The starting design is a 93-residue minibinder, built from helices and strands, against methionine–tRNA ligase. Modelling finds no convincing way for it to sit on the target.

Target sequence: MISLDDFLKIDLRVAEIKHAEPHPNADKLLILKIDAGDGMEGRQIVAGIRSAYQPEELVGKKIVIVNNLAPATLRGVESQGMLLAAKDGSQVVILTTEKDIKPGSKIQ

Starting design: GPNALDQEEMYEALEEALEELARERGLEDVKVDEPFIYTTPDQHLLTLEGYNVNGEFVERSTIILRSLSRRTQRRKAREFAERFLDELKKKRR

Predicted structure:
């Protein structure tokens, strides 16, 4: 069980995928350029969703990210945040907003 | 730091361990997918996915601290791979 204070430490945000491409060295990874409404051009995350999504279908999708995760490296590529997805066995499905909302919107 | 495995080194250690264990124990009755490793300054998150002898999907994760010696990080990756394969090959009633 976690407290409300524990949950509030996690900065969840809406982001928009601006570009997606296969990871050069990992079969299950995509490299995503995202707009998280913070004015930073070229913000990048690496996500293990390649088995479920082709890069071209992702551009323009709104997604949910952990905005305040420490930077990570996945197969030599830096990731600045983490995309949230639902998993059921091998099935992976990204989370999106039910209605349109601007990138950077807080999720709580 | 100079004592930490970087992400690619950890990936190589995990892959080497899996290859070694595959030669020792065989993998014809199970499936092991490409590893997922998420590396931060402080730690590696290792995730293995596969299918057990009954065709059921299995996913396990572990954290290896980068503050540990390089030798210890490699040993823990191998131990994780071994535990995972043991679980995949475990027979049920």
């Amino acid at each position: 069980m976690i407290s409300l204070d524990d949950f509030l430490k996690i900065d969840l945000r809406v982001a928009e995928i601006k570009h997606a491409e296969p990871h050069p060295n990992a079969d299950k990874l995509l490299i995503l350029k995202i707009d998280a409404g913070d004015g930073m051009e070229g913000r990048q995350i690496v996500a293990g969703i390649r088995s479920a999504y082709q890069p071209e279908e992702l551009v323009g999708k709104k997604i949910v990210i952990v905005n305040n995760l420490a930077p990570a490296t996945l197969r030599g590529v830096e990731s600045q945040g983490m995309l949230l997805a639902a998993k059921d066995g091998s099935q992976v499905v990204i989370l999106t907003t039910e209605k349109d909302i601007k990138p950077g919107s807080k999720i709580q | 730091g100079p004592n930490a495995l970087d992400q690619e080194e950890m990936y190589e250690a995990l892959e080497e361990a899996l290859e070694e264990l595959a030669r020792e124990r065989g993998l014809e009755d199970v499936k092991v997918d490409e590893p997922f490793i998420y590396t931060t300054p402080d730690q590696h998150l290792l995730t293995l996915e596969g299918y057990n002898v009954n065709g059921e999907f299995v996913e396990r994760s572990t954290i290896i601290l980068r503050s540990l010696s390089r030798r210890t990080q490699r040993r823990k990756a191998r131990e994780f791979a071994e535990r995972f394969l043991d679980e995949l090959k475990k027979k049920r009633r």

All structures and binding effects here are computed rather than measured, and they may be mistaken. Each variant mutates the working design, meaning the best binder so far.

## Variant 1: position 38

Following mutation of tyrosine 38 to glutamate, the target is predicted to be bound worse than by the starting design. This trades an aromatic ring for a negative charge on the binder's second strand. Neither version has a reliable placement, so contacts cannot explain the difference.

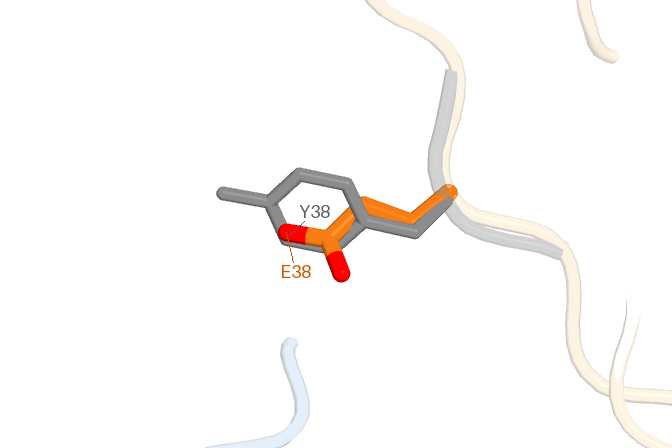
Tyrosine 38 to glutamate, with the old binder overlaid on the new pose (old side chain gray, new orange); target residues, blue in close-ups, are too distant to appear. The close-ups each come from a single predicted structure, whose polar contacts are dashed; the discussion ignores those that don't recur across predictions.

## Variant 2: positions 7 and 37

For glutamine 7 to asparagine with isoleucine 37 to valine, the predicted verdict is a greatly improved binder, which becomes the working design. A defined pose emerges. Asn7, on the first helix, hydrogen-bonds to the backbone of target Thr73 and Arg75 and rests against Thr73 and Leu74. Val37, on the second strand, only grazes the target. The shorter amide plausibly fits this backbone well, though the mutations are not tested separately.

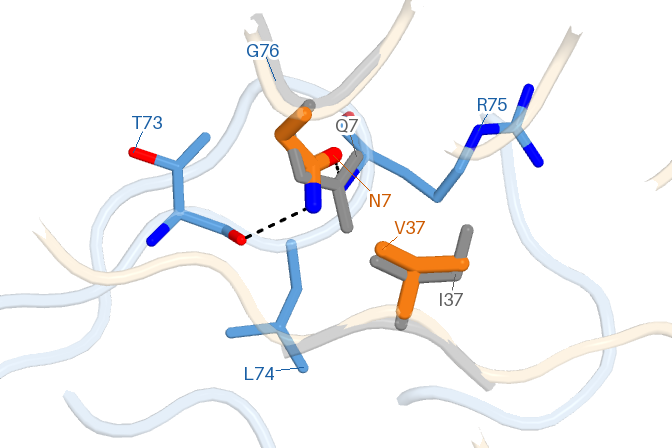
Glutamine 7 to asparagine and isoleucine 37 to valine, with target Thr73, Leu74, Arg75 and Gly76.

## Variant 3: positions 8, 36 and 37

Against the working design, glutamate 8 to glutamine, phenylalanine 36 to valine and valine 37 to tyrosine compute as strongly negative for binding. Neutralizing binder position 8 removes a salt bridge to target Arg75 and a hydrogen bond to the Gly76 backbone. Val36 touches target Lys28 instead of the hydrophobic Leu29 and Leu74. Binder Tyr37 gains contact with target Arg75, apparently too little to compensate.

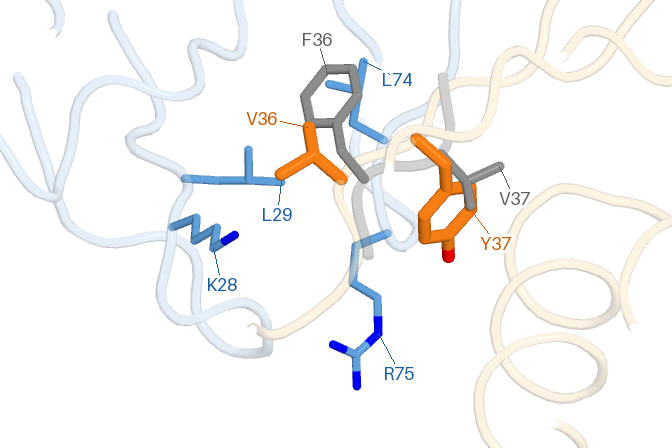
Phenylalanine 36 to valine and valine 37 to tyrosine, with target Lys28, Leu29, Leu74 and Arg75.

## Variant 4: positions 11, 34 and 49

If the binder undergoes tyrosine 11 to lysine, glutamate 34 to aspartate and glutamate 49 to leucine, its complex is expected to form far less readily. No dependable pose remains. Previously, Tyr11 lay against target Arg75, Glu34 paired with that arginine, and Glu49 paired with target Lys28 and Lys87. Adding a positive charge and removing a negative one probably suits this basic surface poorly.

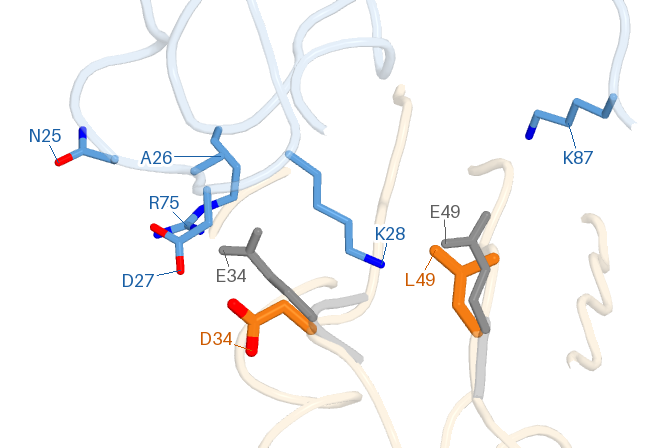
Glutamate 34 to aspartate and glutamate 49 to leucine, overlaid on the earlier pose near target Asp27, Lys28, Arg75 and Lys87.

## Variant 5: position 36

The predicted effect of phenylalanine 36 to isoleucine is favorable, and this becomes the working design. The ring contacted target Leu29 and Leu74; isoleucine keeps Leu29 and picks up Lys28. Its branched, strand-favoring side chain may fit better here. The gain comes despite losses elsewhere, including the salt bridge from binder Glu49 to target Lys87.

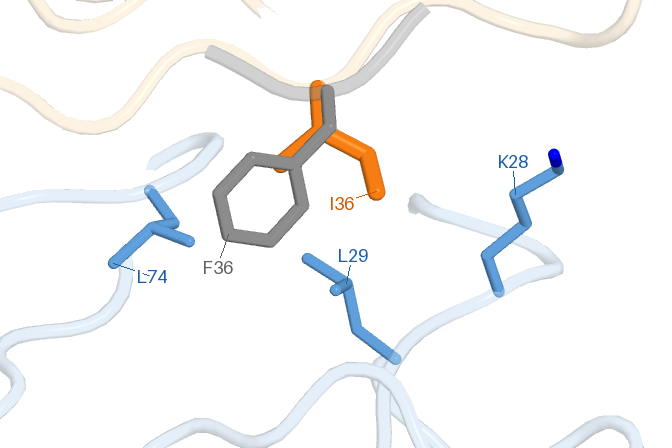
Phenylalanine 36 to isoleucine, with target Lys28, Leu29 and Leu74.

## Variant 6: positions 11, 37 and 59

After tyrosine 11 to aspartate, valine 37 to methionine and glutamate 59 to aspartate, predicted binding is worse than the working design's. Asp11 replaces a hydrogen bond to target Arg75 with a salt bridge, Met37 remains peripheral, and Asp59 loses the pairing with target Lys87. Binder Asn7 also loses its hold on target Thr73 and Leu74, which may outweigh the new charge pair.

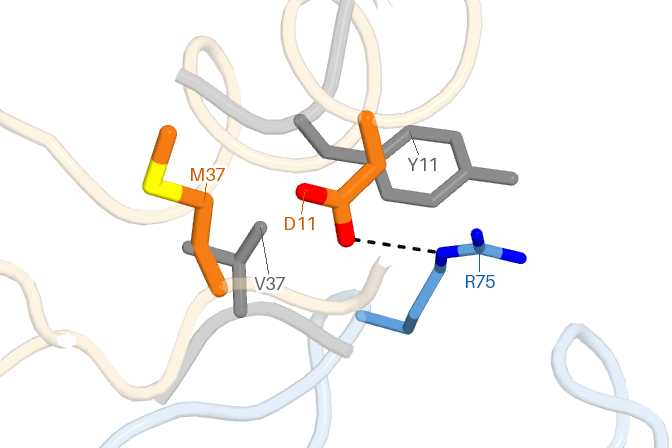
Tyrosine 11 to aspartate and valine 37 to methionine, with target Arg75.

## Variant 7: positions 8, 38 and 39

With glutamate 8 to alanine, tyrosine 38 to glutamine and threonine 39 to serine, the modelled verdict is a severely impaired binder. Its placement becomes uncertain. Glu8 had paired with target Arg75, and Tyr38 had covered target Ala72, Leu74 and Met82, a hydrophobic patch unlikely to welcome glutamine. Thr39 bonded to target Thr73 backbone to backbone, which serine could in principle also do.

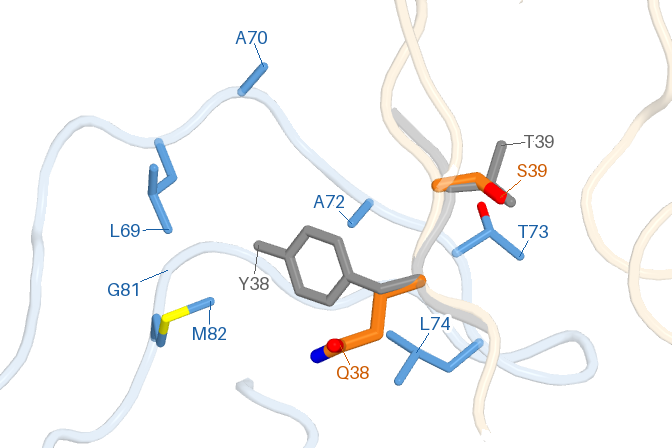
Tyrosine 38 to glutamine and threonine 39 to serine, overlaid on the earlier pose near target Ala72, Thr73, Leu74 and Met82.

## Variant 8: positions 34 and 41

Glutamate 34 to alanine with proline 41 to glycine computes as negative for binding relative to the working design. Both lie in binder loops. Alanine relieves a like-charge approach to target Asp27 but gives up a hydrogen bond to its backbone and a salt bridge to target Arg75. Pro41 had little contact to lose, though glycine may loosen its loop.

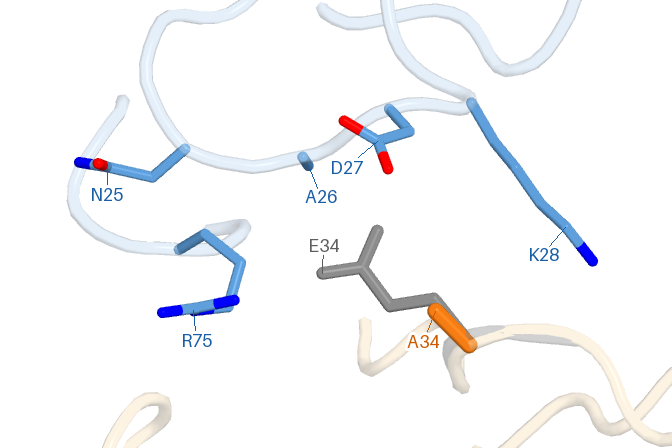
Glutamate 34 to alanine, with target Ala26, Asp27, Lys28 and Arg75.

## Variant 9: positions 7, 36 and 49

With asparagine 7 to leucine, isoleucine 36 to aspartate and glutamate 49 to tyrosine, the complex is predicted to form much less readily. The model cannot settle on a pose. Leucine cannot make Asn7's side-chain hydrogen bonds, aspartate puts charge where Ile36 met target Leu29, and tyrosine forfeits the salt bridge to target Lys28. Any could contribute.

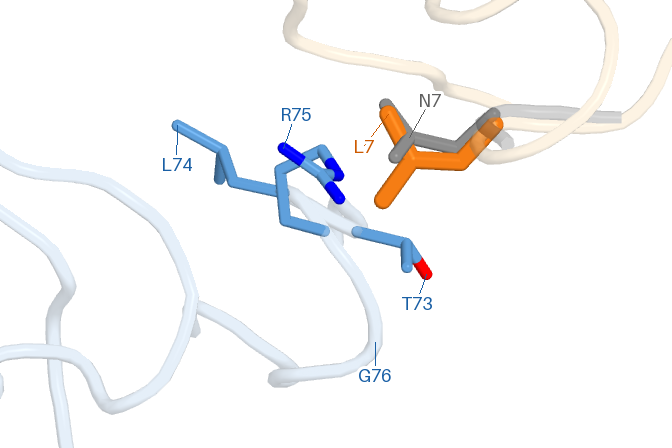
Asparagine 7 to leucine, overlaid on the earlier pose near target Thr73, Leu74, Arg75 and Gly76.

## Variant 10: position 7

Alone, asparagine 7 to valine has a strongly unfavorable predicted effect. Valine still touches target Thr73, but contact with Leu74 and the hydrogen bonds to the Thr73 and Arg75 backbone disappear. Since the side chains are similar in size, this suggests that the amide's hydrogen bonding is what makes binder Asn7 valuable.

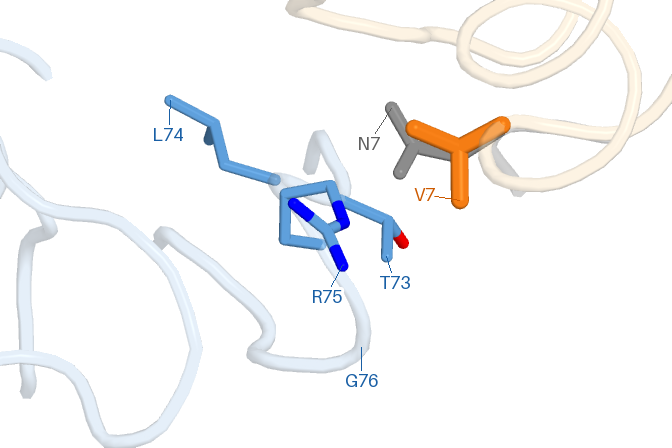
Asparagine 7 to valine, with target Thr73, Leu74, Arg75 and Gly76.

## Variant 11: positions 38, 59 and 81

Following tyrosine 38 to methionine, glutamate 59 to aspartate and alanine 81 to valine, the target is predicted to be bound better, and all three carry forward into the working design. Met38 covers target Ala72, Leu74 and Met82 as tyrosine did, perhaps adapting more easily to them. Asp59 drops the salt bridge to target Lys87, and Val81, on the second helix, makes no lasting contact.

Elsewhere, binder Glu15 now pairs with target Arg75 and binder Thr40 meets target Ala70, while Tyr11 on the binder loses its hydrogen bond to Arg75. No single mutation can be credited.

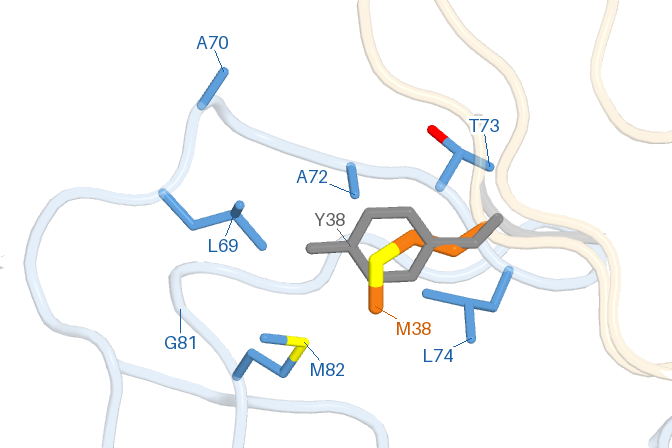
Tyrosine 38 to methionine, with target Ala70, Ala72, Leu74 and Met82.

## Variant 12: positions 15, 34 and 60

For glutamate 15 to phenylalanine, glutamate 34 to leucine and arginine 60 to serine, the computed verdict is a badly impaired binder. It has no trustworthy pose. Glu15 had paired with target Arg75, while Glu34 and Arg60 had hydrogen-bonded to the backbone of target Asp27 and Gly89, respectively. Losing these polar links together may explain the result.

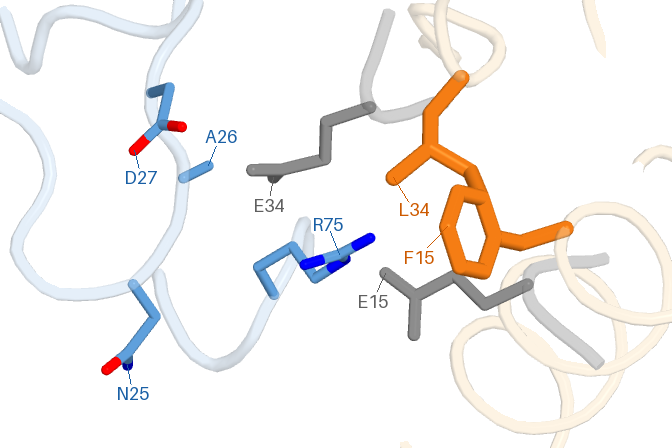
Glutamate 34 to leucine and glutamate 15 to phenylalanine, with target Ala26, Asp27 and Arg75.

## Variant 13: position 11

Tyrosine 11 to phenylalanine computes as roughly flat for binding, so the working design stays. Either ring lies against target Arg75, suggesting the hydroxyl is dispensable. That arginine exchanges a salt bridge with binder Glu15 for one with binder Glu34.

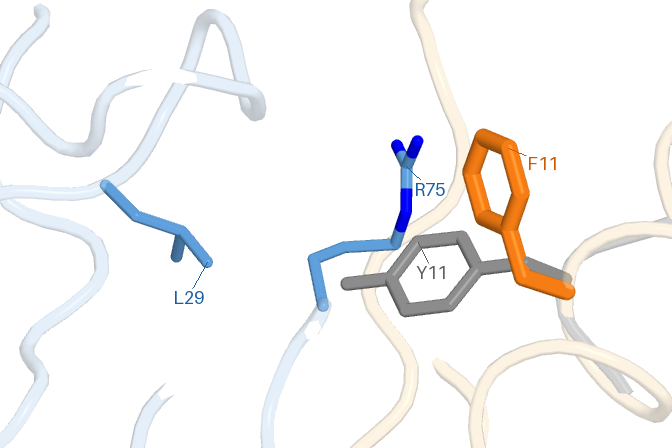
Tyrosine 11 to phenylalanine, with target Leu29 and Arg75.

## Variant 14: position 15

If the binder undergoes glutamate 15 to tyrosine, the complex is expected to form about as readily, and the mutation is not kept. Tyrosine only brushes target Arg75, where glutamate made a salt bridge. That bridge seems expendable, perhaps because binder Glu8 also pairs with the arginine.

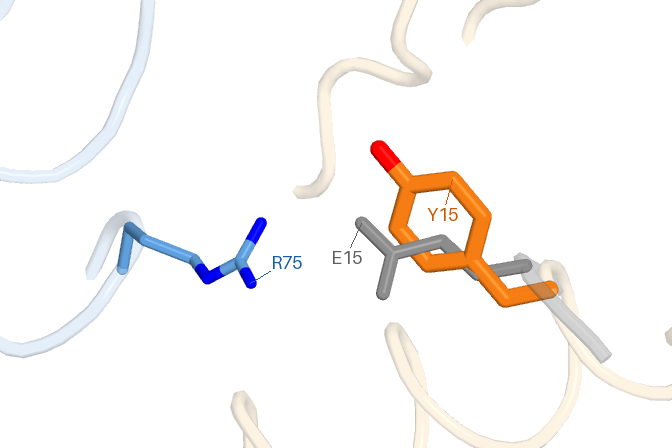
Glutamate 15 to tyrosine, with target Arg75.

## Variant 15: positions 7, 8 and 60

The predicted effect of asparagine 7 to histidine, glutamate 8 to phenylalanine and arginine 60 to methionine is highly unfavorable. The binder loses its defined placement. Histidine may not reproduce Asn7's hydrogen-bond geometry, phenylalanine cannot form a salt bridge with target Arg75, and methionine lacks the donors for bonding to the target's Gly89 backbone.

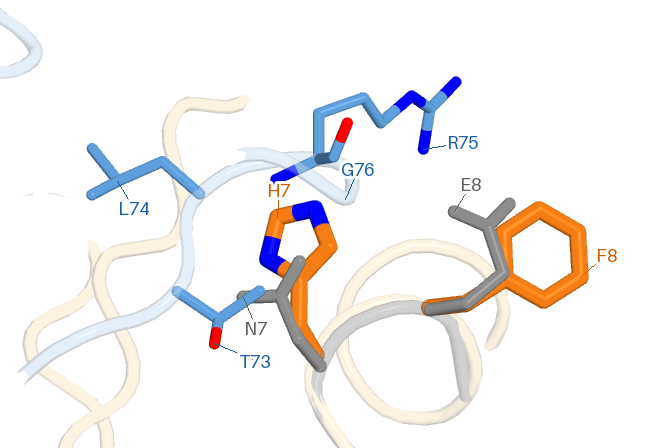
Asparagine 7 to histidine and glutamate 8 to phenylalanine, overlaid on the earlier pose near target Thr73, Leu74 and Arg75.

## Variant 16: positions 15 and 57

After glutamate 15 to aspartate and phenylalanine 57 to valine, modelled binding is worse than the working design's. Asp15 loses the salt bridge to target Arg75, but that loss was tolerated with tyrosine. Suspicion therefore falls on Val57, in the fourth strand, which offers target Gly89 and Ser90 less surface, although it still touches both and adds a backbone hydrogen bond to Ser90.

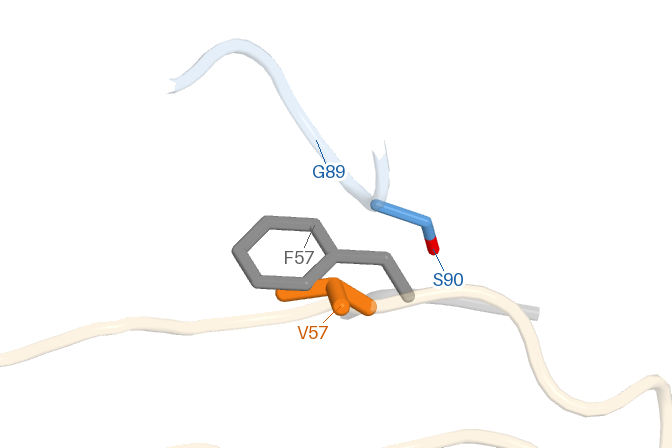
Phenylalanine 57 to valine, with target Gly89 and Ser90.

## Variant 17: positions 33, 41 and 57

With aspartate 33 to asparagine, proline 41 to threonine and phenylalanine 57 to tryptophan, the predicted verdict is an impaired binder. Asn33 still touches target Lys28 but loses the salt bridge, as does binder Glu49. Thr41 stays marginal, and Trp57 adds a hydrogen bond to the target's Gly89 backbone. Losing Lys28's charge partners, along with contact between binder Met38 and target Met82, may outweigh the gains.

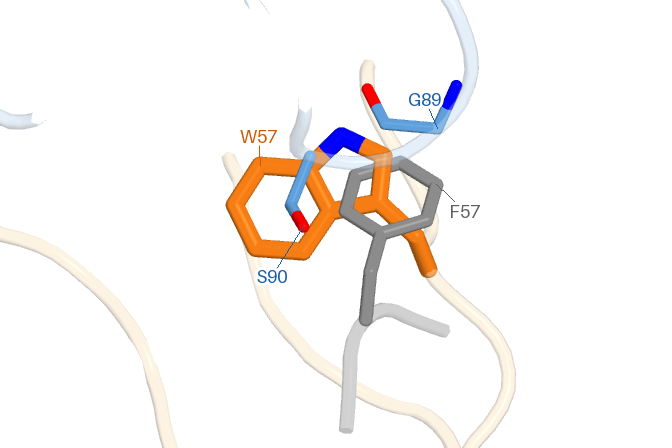
Phenylalanine 57 to tryptophan, with target Gly89 and Ser90.

## Variant 18: positions 36 and 51

Against the working design, isoleucine 36 to lysine with tyrosine 51 to histidine computes as negative for binding. Ile36 nestled against target Lys28 and Leu29, whereas lysine only skims Leu29 and Gly48. Binder Met38 also leaves target Met82. Binder position 51 has no persistent contact either way, so lost packing and a positive charge near Lys28 are the likelier causes.

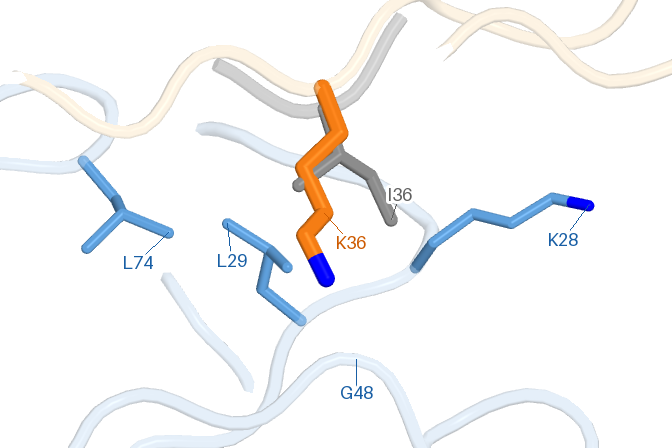
Isoleucine 36 to lysine, with target Lys28, Leu29, Gly48 and Leu74.

## The final design and the target's preferences

The best design overall is variant 11, which carries Asn7, Ile36, Val37, Met38, Asp59 and Val81. It has a confidently modelled interface and is predicted to bind far better than the start.

Final design: GPNALDNEEMYEALEEALEELARERGLEDVKVDEPIVMTTPDQHLLTLEGYNVNGEFVDRSTIILRSLSRRTQRRKAREFVERFLDELKKKRR

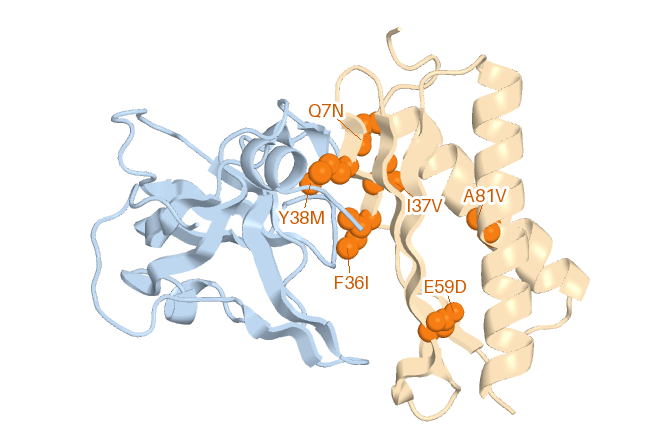
The final complex, with the target pale blue, the binder pale orange and side chains that differ from the start as orange spheres.

The predictions favor asparagine at binder position 7, bonding to the backbone of target Thr73 and Arg75. They favor hydrophobic side chains along the second strand: isoleucine at 36 against target Lys28 and Leu29, and methionine at 38 over Ala72, Leu74 and Met82. Beside these, binder Thr39 pairs its backbone with target Thr73.

Around this core, the favored binder offers acids to the target's basic residues: Glu8 to Arg75, and Asp33 and Glu49 to Lys28. Position 11 accepts tyrosine or phenylalanine, and the charge at 15 appears optional. Binder Glu34, Phe57 and Arg60 hold the target loops around Asp27 and Gly89 and seem worth keeping, though they are only changed alongside other residues.

The clearest thing to avoid is a nonpolar replacement for Asn7. With less certainty, the predictions also disfavor charged or strongly polar side chains at 36 and 38, and removal of the acids at 8, 33 and 49.